Nanobody substitutions against an AhpC/TSA domain protein from Nonlabens spongiae

The binder covers a target surface made of strand residues, adjoining loops and the end of a helix, where charged side chains lie among hydrophobic ones. The target is an alkyl hydroperoxide reductase subunit C/thiol specific antioxidant (AhpC/TSA) domain-containing protein from Nonlabens spongiae, and the binder is a 117-residue nanobody (VHH). All structures and binding outcomes described here are computed, not measured.

Target sequence: MFFFNINKFEELRAEIEAKDKIILTAETFSLTRLDGEEVSVNLHKRDTLLLNFWATWCKPCIEEMLVDDQTSKSKYYISLESLETIKGFMRKHPNINVDTYRLDSIELPFEPKKIPFYPYHLKIYDGKIVK

Starting binder sequence: QVQLVESGGGLVQSGDSLRLSCTASGRDLFFYRMGWYRQAPGKRRELVADIRRNGRANYADSVKGRFTISRDNTKDTVYLQMNSLKPEDTAVYYCNAKRSPDGGDYWGKGTQVTVSS

The two are predicted to dock like this:
């Protein structure tokens, strides 16, 4: 074993540091279903909430979604892409069984208003980011 | 808002078949996980079958091999084919569409299925 991947190590450190900079700024926020209906998400529930951010160009995100049977409650797959992009992708990939939602980046319930890396998983309990 | 309308219920004899239909108005059912539930008098509402966007189905043990759920996205309709009906299958059958992991589902008003011996 002769190779040491300094770039991989630094990527992992950067991801950890990016997660530590996220600050929740809302108690609730709205997601858009693919049929256009809005649903409200409560960040201050006393139950574990998983926000899983993905994109149609993110192969590891898609691999994760393909194996998820989505039998757990309080888990949301969220894309910041246009509704039309997400809808088109989901029709071409019927084997992805998870439900997904659109969110405009300006409506992210945290600062900074961007996803630090993909796939991005945010676990929240009672208004606090956990792990 | 999704409105779900069930049809196809009725009175049949043991061993007969029925096909229930659930049609949605105003929404594209392709984007919904759909299901059939039933409730007999004095009992809790129970899952009978559900169907994912890709057509994968899950069934209650009591109906496996006898009932088949399917969907026709071009007609925004979900079906429940019920074969080899038994008196135990007597219930009001409800169509369901999942709205969100934590939000209330959409429910139809139900259709009565009565199976006599």

Numbering runs sequentially along each chain and follows no antibody scheme. In the starting model, all three binding loops (CDR1, CDR2 and CDR3) touch the target. Each variant is made from the best design so far and compared with it, and its substitutions are carried forward only where stated.

Variant 1. For p.Ser100Phe, the prediction is a large decline in affinity from the starting design. Ser100 in CDR3 rests against target Val39, and with phenylalanine there the binder has no reliable placement on the target. The ring may be too bulky for this space, although no new contacts are available to confirm that.

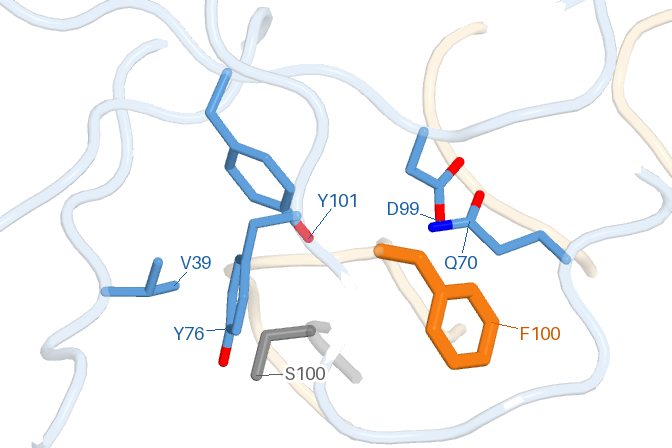
Close-up of p.Ser100Phe laid onto the earlier design's pose, with the old side chain gray, the new one orange, and target residues including Val39, Gln70 and Tyr101 blue. Here and below, any dashes link polar atoms that lie close in one sampled model; the text counts only contacts that most of the models share.

Variant 2. If p.Pro101Val were made, binding would be expected to weaken greatly. Pro101 in CDR3 lies against target Tyr76, whereas the valine variant yields no dependable model of the complex. Valine is also hydrophobic, so the missing feature may be proline's ring shape or its restraint on the loop backbone.

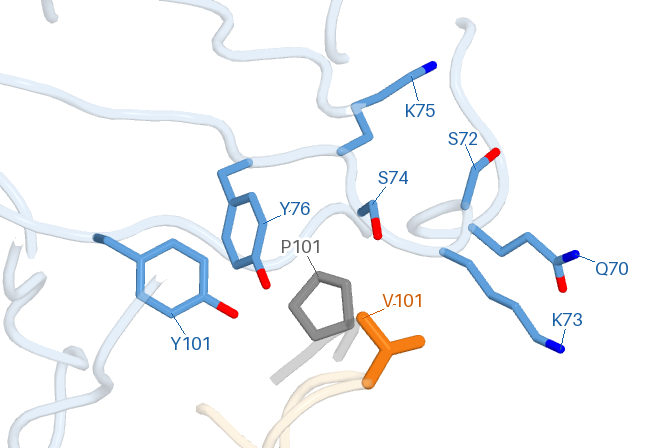
The p.Pro101Val substitution beside target Ser72, Lys73, Ser74 and Tyr76.

Variant 3. The predicted outcome of p.Asp28Arg + p.Tyr32Asp is a large loss of affinity. In CDR1, Asp28 forms a salt bridge with target Arg91, while Tyr32 touches target Arg33 and Asp35 and hydrogen-bonds to the latter. The variant cannot be positioned with confidence. Each substitution puts a charge near a like charge, so repulsion is plausible, but their effects cannot be separated.

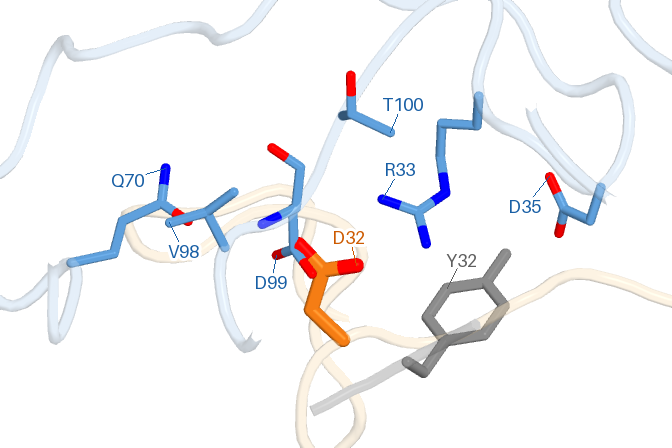
The p.Tyr32Asp substitution laid onto the earlier pose, near target Arg33, Asp35 and Asp99.

Variant 4. Engineered into the best design so far, p.Asn54Phe greatly loosens predicted binding. Asn54 in CDR2 sits against target Pro94 and hydrogen-bonds to target Asn97; after the change, the binding arrangement is uncertain. A phenylalanine side chain cannot make that bond and needs more room, either of which could explain the loss.

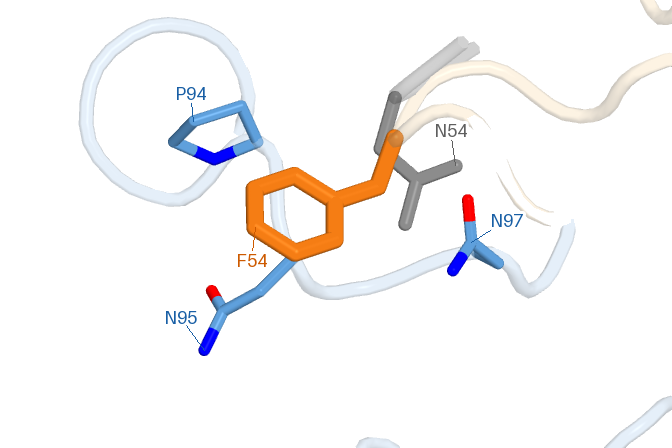
The p.Asn54Phe substitution with target Pro94, Asn95 and Asn97.

Variant 5. The p.Phe31Lys variant is predicted to bind far less tightly than the best design so far. Phe31 in CDR1 contacts target Leu34, Lys87 and Arg91, and its backbone hydrogen-bonds to target Arg33. No convincing complex emerges with lysine, whose positive charge probably suits neither the leucine nor the basic neighbours.

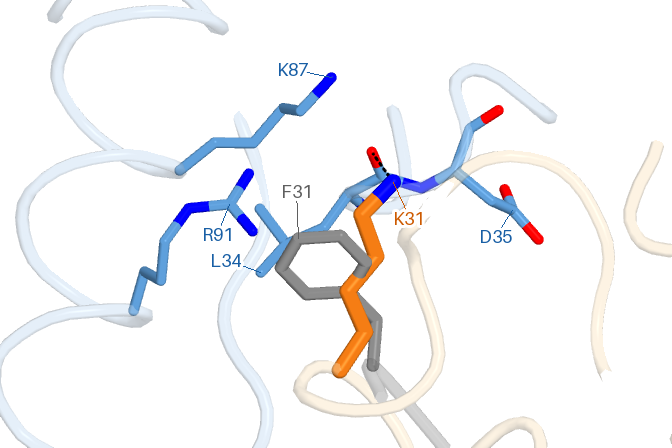
The p.Phe31Lys substitution among target Leu34, Asp35, Lys87 and Arg91.

Variant 6. Against the best design so far, p.Arg53Trp is predicted to leave binding about unchanged. Arg53 in CDR2 hydrogen-bonds to the backbone of target Ile96 and Val98, whereas tryptophan leans on target Met90 and Pro94. Elsewhere, binder Tyr32, Arg52 and Asn54 gain hydrogen bonds, while binder Gln1 and Arg27 lose polar links to target Glu37. The gains and losses appear to balance, and the substitution is not kept.

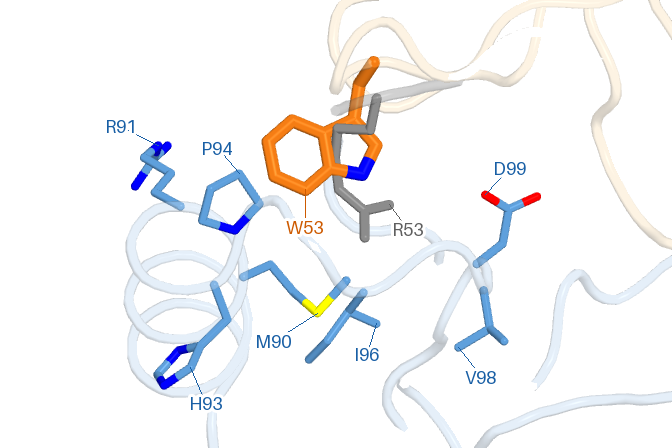
The p.Arg53Trp substitution near target Met90, Pro94, Ile96 and Val98.

Variant 7. For p.Arg53Ile + p.Arg99His, computed affinity declines steeply. The pair removes the side chain with which binder Arg53 bonds to the target backbone, and also Arg99 of CDR3, which forms a salt bridge with target Glu37, bonds to the backbone of target Glu38 and touches target Val39. The resulting model is too uncertain to show new contacts, and neither substitution can be blamed alone.

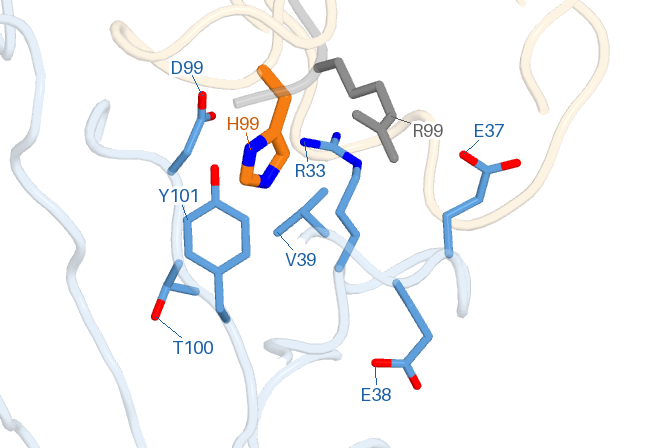
The p.Arg99His substitution laid onto the earlier pose, with target Arg33, Glu37, Glu38 and Val39.

Variant 8. If p.Arg99Tyr were made, binding would be expected to improve greatly. This CDR3 position gives up arginine's contacts with target Glu37, Glu38 and Val39. Tyrosine instead nestles against target Arg33, Asp99 and Tyr101 and hydrogen-bonds to the backbone of target Leu34 and Thr100. The backbone of neighbouring binder Ser100 gains bonds to target Asp99 and Tyr101, although CDR1 loses some contact with target Arg33 and Glu37. A ring with a polar tip seems to suit this site by supplying both packing and hydrogen bonding. The variant becomes the best design so far.

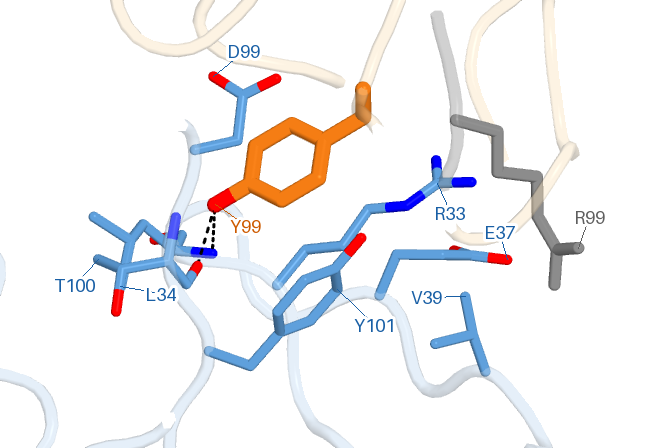
The p.Arg99Tyr substitution among target Arg33, Leu34, Glu37, Asp99, Thr100 and Tyr101.

Variant 9. The predicted outcome of p.Phe31Val + p.Arg52His is a gain of affinity. In CDR1, valine keeps phenylalanine's contact with target Leu34 but not those with target Lys87 and Arg91. In CDR2, histidine retains arginine's packing against target Asn97 and adds a hydrogen bond to it. Other CDR1 contacts shift toward the target helix: binder Arg27 leaves target Asp35 and bonds through its backbone to target Arg91, while target Lys87 gains a salt bridge with binder Asp28 and packing from binder Phe30. Either substitution, or both, could account for the gain. Both are carried forward along with Tyr99.

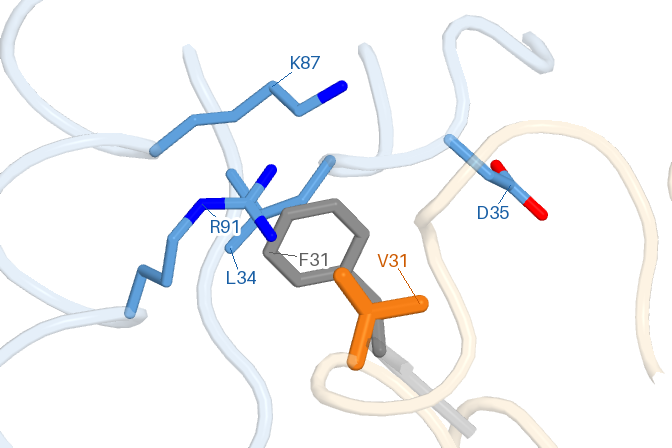
The p.Phe31Val substitution beside target Leu34, Asp35, Lys87 and Arg91.

Variant 10. Engineered into the best design so far, p.Tyr99Ile + p.Tyr106Gln sharply loosens modelled binding. Isoleucine touches target Arg33, Leu34 and Asp35, but lacks tyrosine's bonds to the target backbone and its packing against target Asp99 and Tyr101. Further along CDR3, Tyr106 hydrogen-bonds to target Arg33, whereas glutamine finds no lasting partner. Both losses may contribute, and a regained salt bridge between binder Asp28 and target Arg91 does not make up for them.

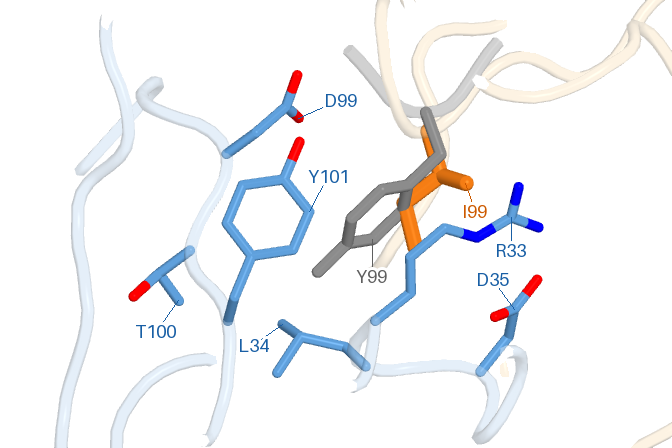
The p.Tyr99Ile substitution with target Arg33, Leu34, Asp35 and Tyr101.

Variant 11. The p.Tyr99Val variant is predicted to bind much less tightly than the best design so far. Of tyrosine's contacts, valine keeps only the one with target Arg33, and binder Ser100 loses its backbone bond to target Asp99. This isolated change suggests that a short hydrophobic side chain cannot replace tyrosine's reach and hydrogen bonding.

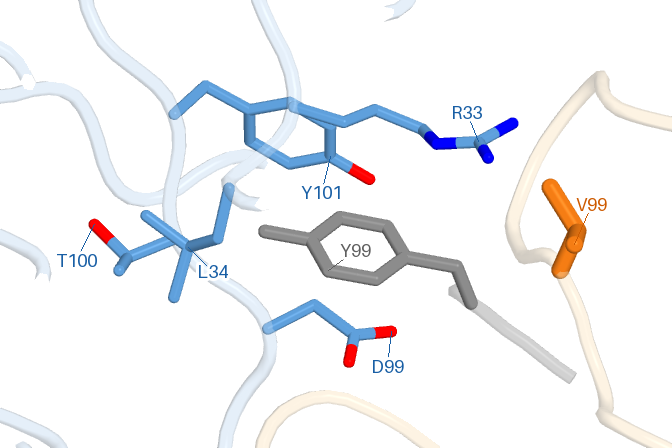
The p.Tyr99Val substitution near target Arg33, Asp99, Thr100 and Tyr101.

Variant 12. Against the best design so far, p.Tyr32Ile is predicted to make a far poorer binder. Tyr32 in CDR1 both touches and hydrogen-bonds to target Asp35, and with isoleucine the complex is no longer reliably modelled. A shorter, branched side chain without a hydrogen-bond donor is probably a poor partner for that carboxylate.

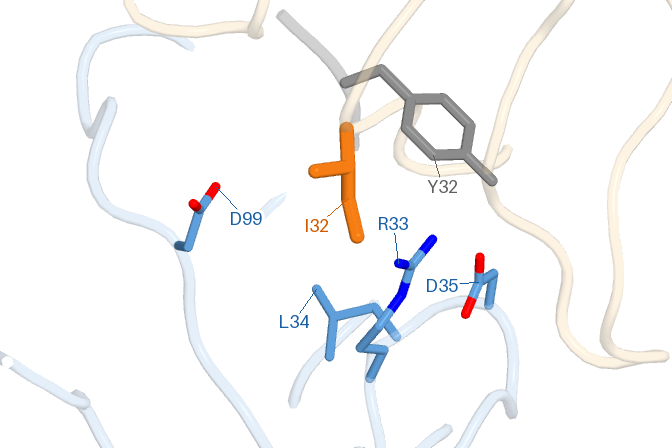
The p.Tyr32Ile substitution beside target Arg33, Leu34, Asp35 and Asp99.

Variant 13. For p.Arg53Gln, the prediction is a large decline in affinity. In the best design so far, Arg53 bonds to the backbone of target Met90, His93 and Ile96, and through its own backbone to target Asn97. Glutamine only grazes target Asp99. Binder His52 and Asn54 also lose contacts, and binder Arg27 returns from target Arg91 to target Asp35. Since tryptophan is tolerated in the starting design, the site may need a side chain large enough to reach the end of the helix, whether or not it is charged.

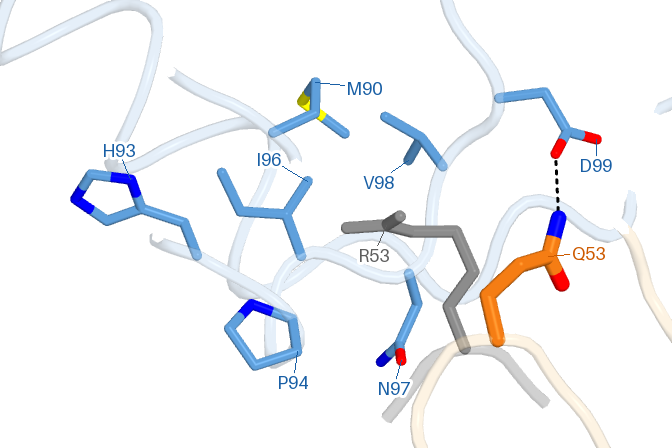
The p.Arg53Gln substitution with target Met90, His93, Ile96, Asn97 and Asp99.

Variant 14. If p.Gly104Val were made, binding would be expected to stay about the same. Glycine and valine alike merely brush target Arg33, so this CDR3 position seems peripheral to the interface. The substitution is not carried forward.

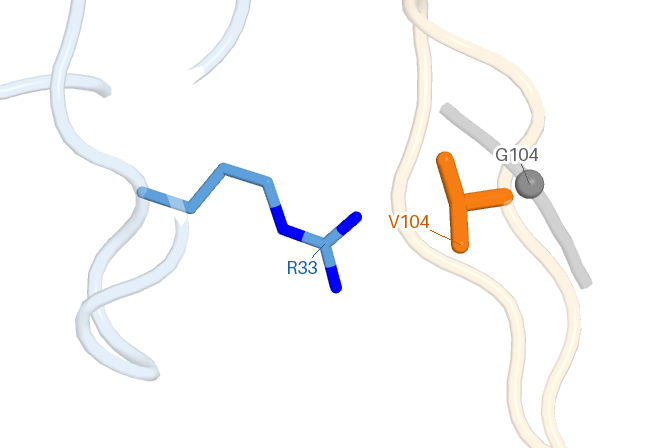
The p.Gly104Val substitution beside target Arg33.

Variant 15. The predicted outcome of p.Tyr99Asp is a large loss of affinity. The ring and hydroxyl of binder Tyr99 are gone, and no trustworthy binding arrangement remains. Aspartate is probably too short to replace those contacts, and it may also be repelled by the target's own Asp35 and Asp99.

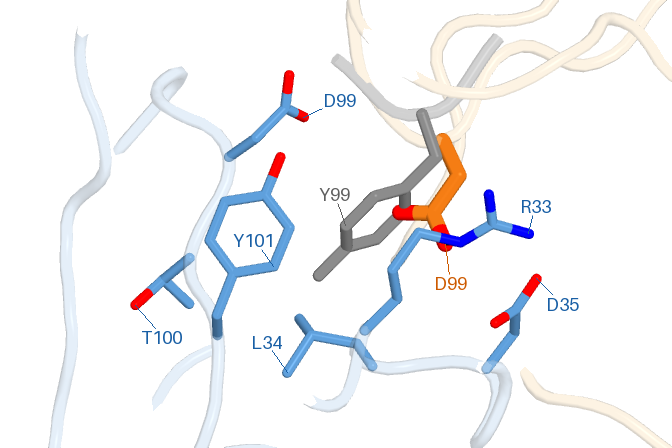
The p.Tyr99Asp substitution among target Arg33, Asp35, Asp99 and Tyr101.

Variant 16. Engineered into the best design so far, p.Val31Thr + p.Arg53Ser greatly loosens predicted binding. Threonine adds a hydroxyl where binder Val31 meets target Leu34, and serine is probably too short for the target backbone that binder Arg53 reaches. The variant's placement is uncertain. The result agrees with that for glutamine at position 53, but it does not isolate either substitution.

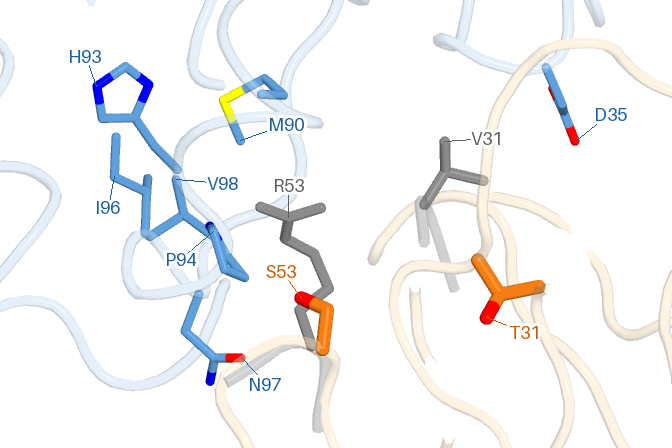
The p.Val31Thr + p.Arg53Ser variant laid onto the earlier pose, near target Asp35, Met90, His93 and Ile96.

Variant 17. The p.Tyr32Leu + p.Ser100Gly variant is computed to bind far less tightly than the best design so far. Before the change, binder Tyr32 hydrogen-bonds to target Asp35 and the backbone of binder Ser100 to target Asp99; afterward, the model gives no dependable contacts. Leucine lacks the hydroxyl, while glycine could keep a backbone bond but may make CDR3 too flexible. Their separate contributions are unknown.

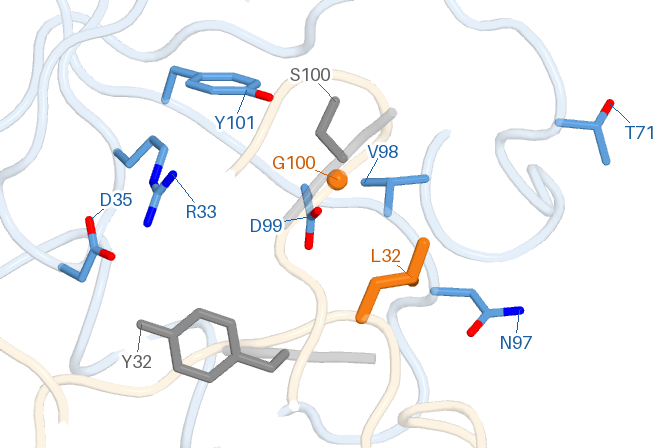
The p.Tyr32Leu + p.Ser100Gly substitutions with target Arg33, Asp35, Asp99 and Tyr101.

The best design overall is variant 9, which carries p.Phe31Val + p.Arg52His + p.Arg99Tyr. It is predicted to bind far better than the starting design, and its interface is modelled with confidence.

Final binder sequence: QVQLVESGGGLVQSGDSLRLSCTASGRDLFVYRMGWYRQAPGKRRELVADIHRNGRANYADSVKGRFTISRDNTKDTVYLQMNSLKPEDTAVYYCNAKYSPDGGDYWGKGTQVTVSS

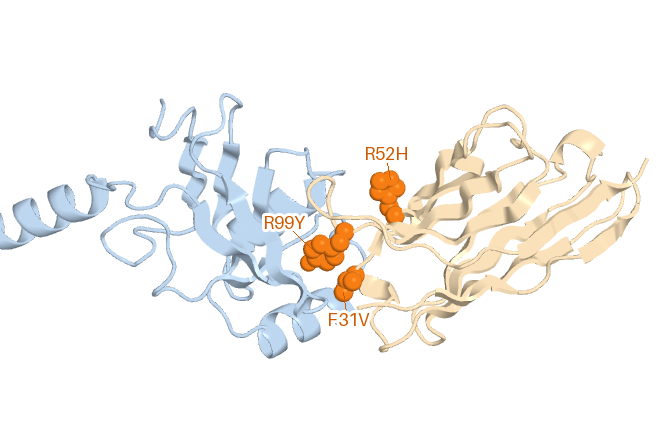
The whole final complex, with the target pale blue, the binder pale orange and the side chains that differ from the start as orange spheres.

The predictions favor a binder that engages the target's exposed backbone as well as its side chains. The clearest preference is tyrosine at binder position 99, packed among target Arg33, Leu34, Asp99 and Tyr101 and bonded to the backbone there. They also favor tyrosine at binder position 32, facing target Asp35, and a large side chain at 53, where arginine reaches the backbone around the helix end and tryptophan is comparable in the starting design. Hydrophobic Val31 against target Leu34 and hydrogen-bonding His52 against target Asn97 are favored as a pair. Binder Asn54, Ser100 and Pro101 are best retained, apparently for polarity, small size and loop shape respectively, though few alternatives are tested.

The changes to avoid, on these predictions, are short aliphatic or acidic residues at binder position 99, aliphatic residues at 32, smaller side chains at 53, lysine at 31, valine at 101, and phenylalanine at 54 or 100.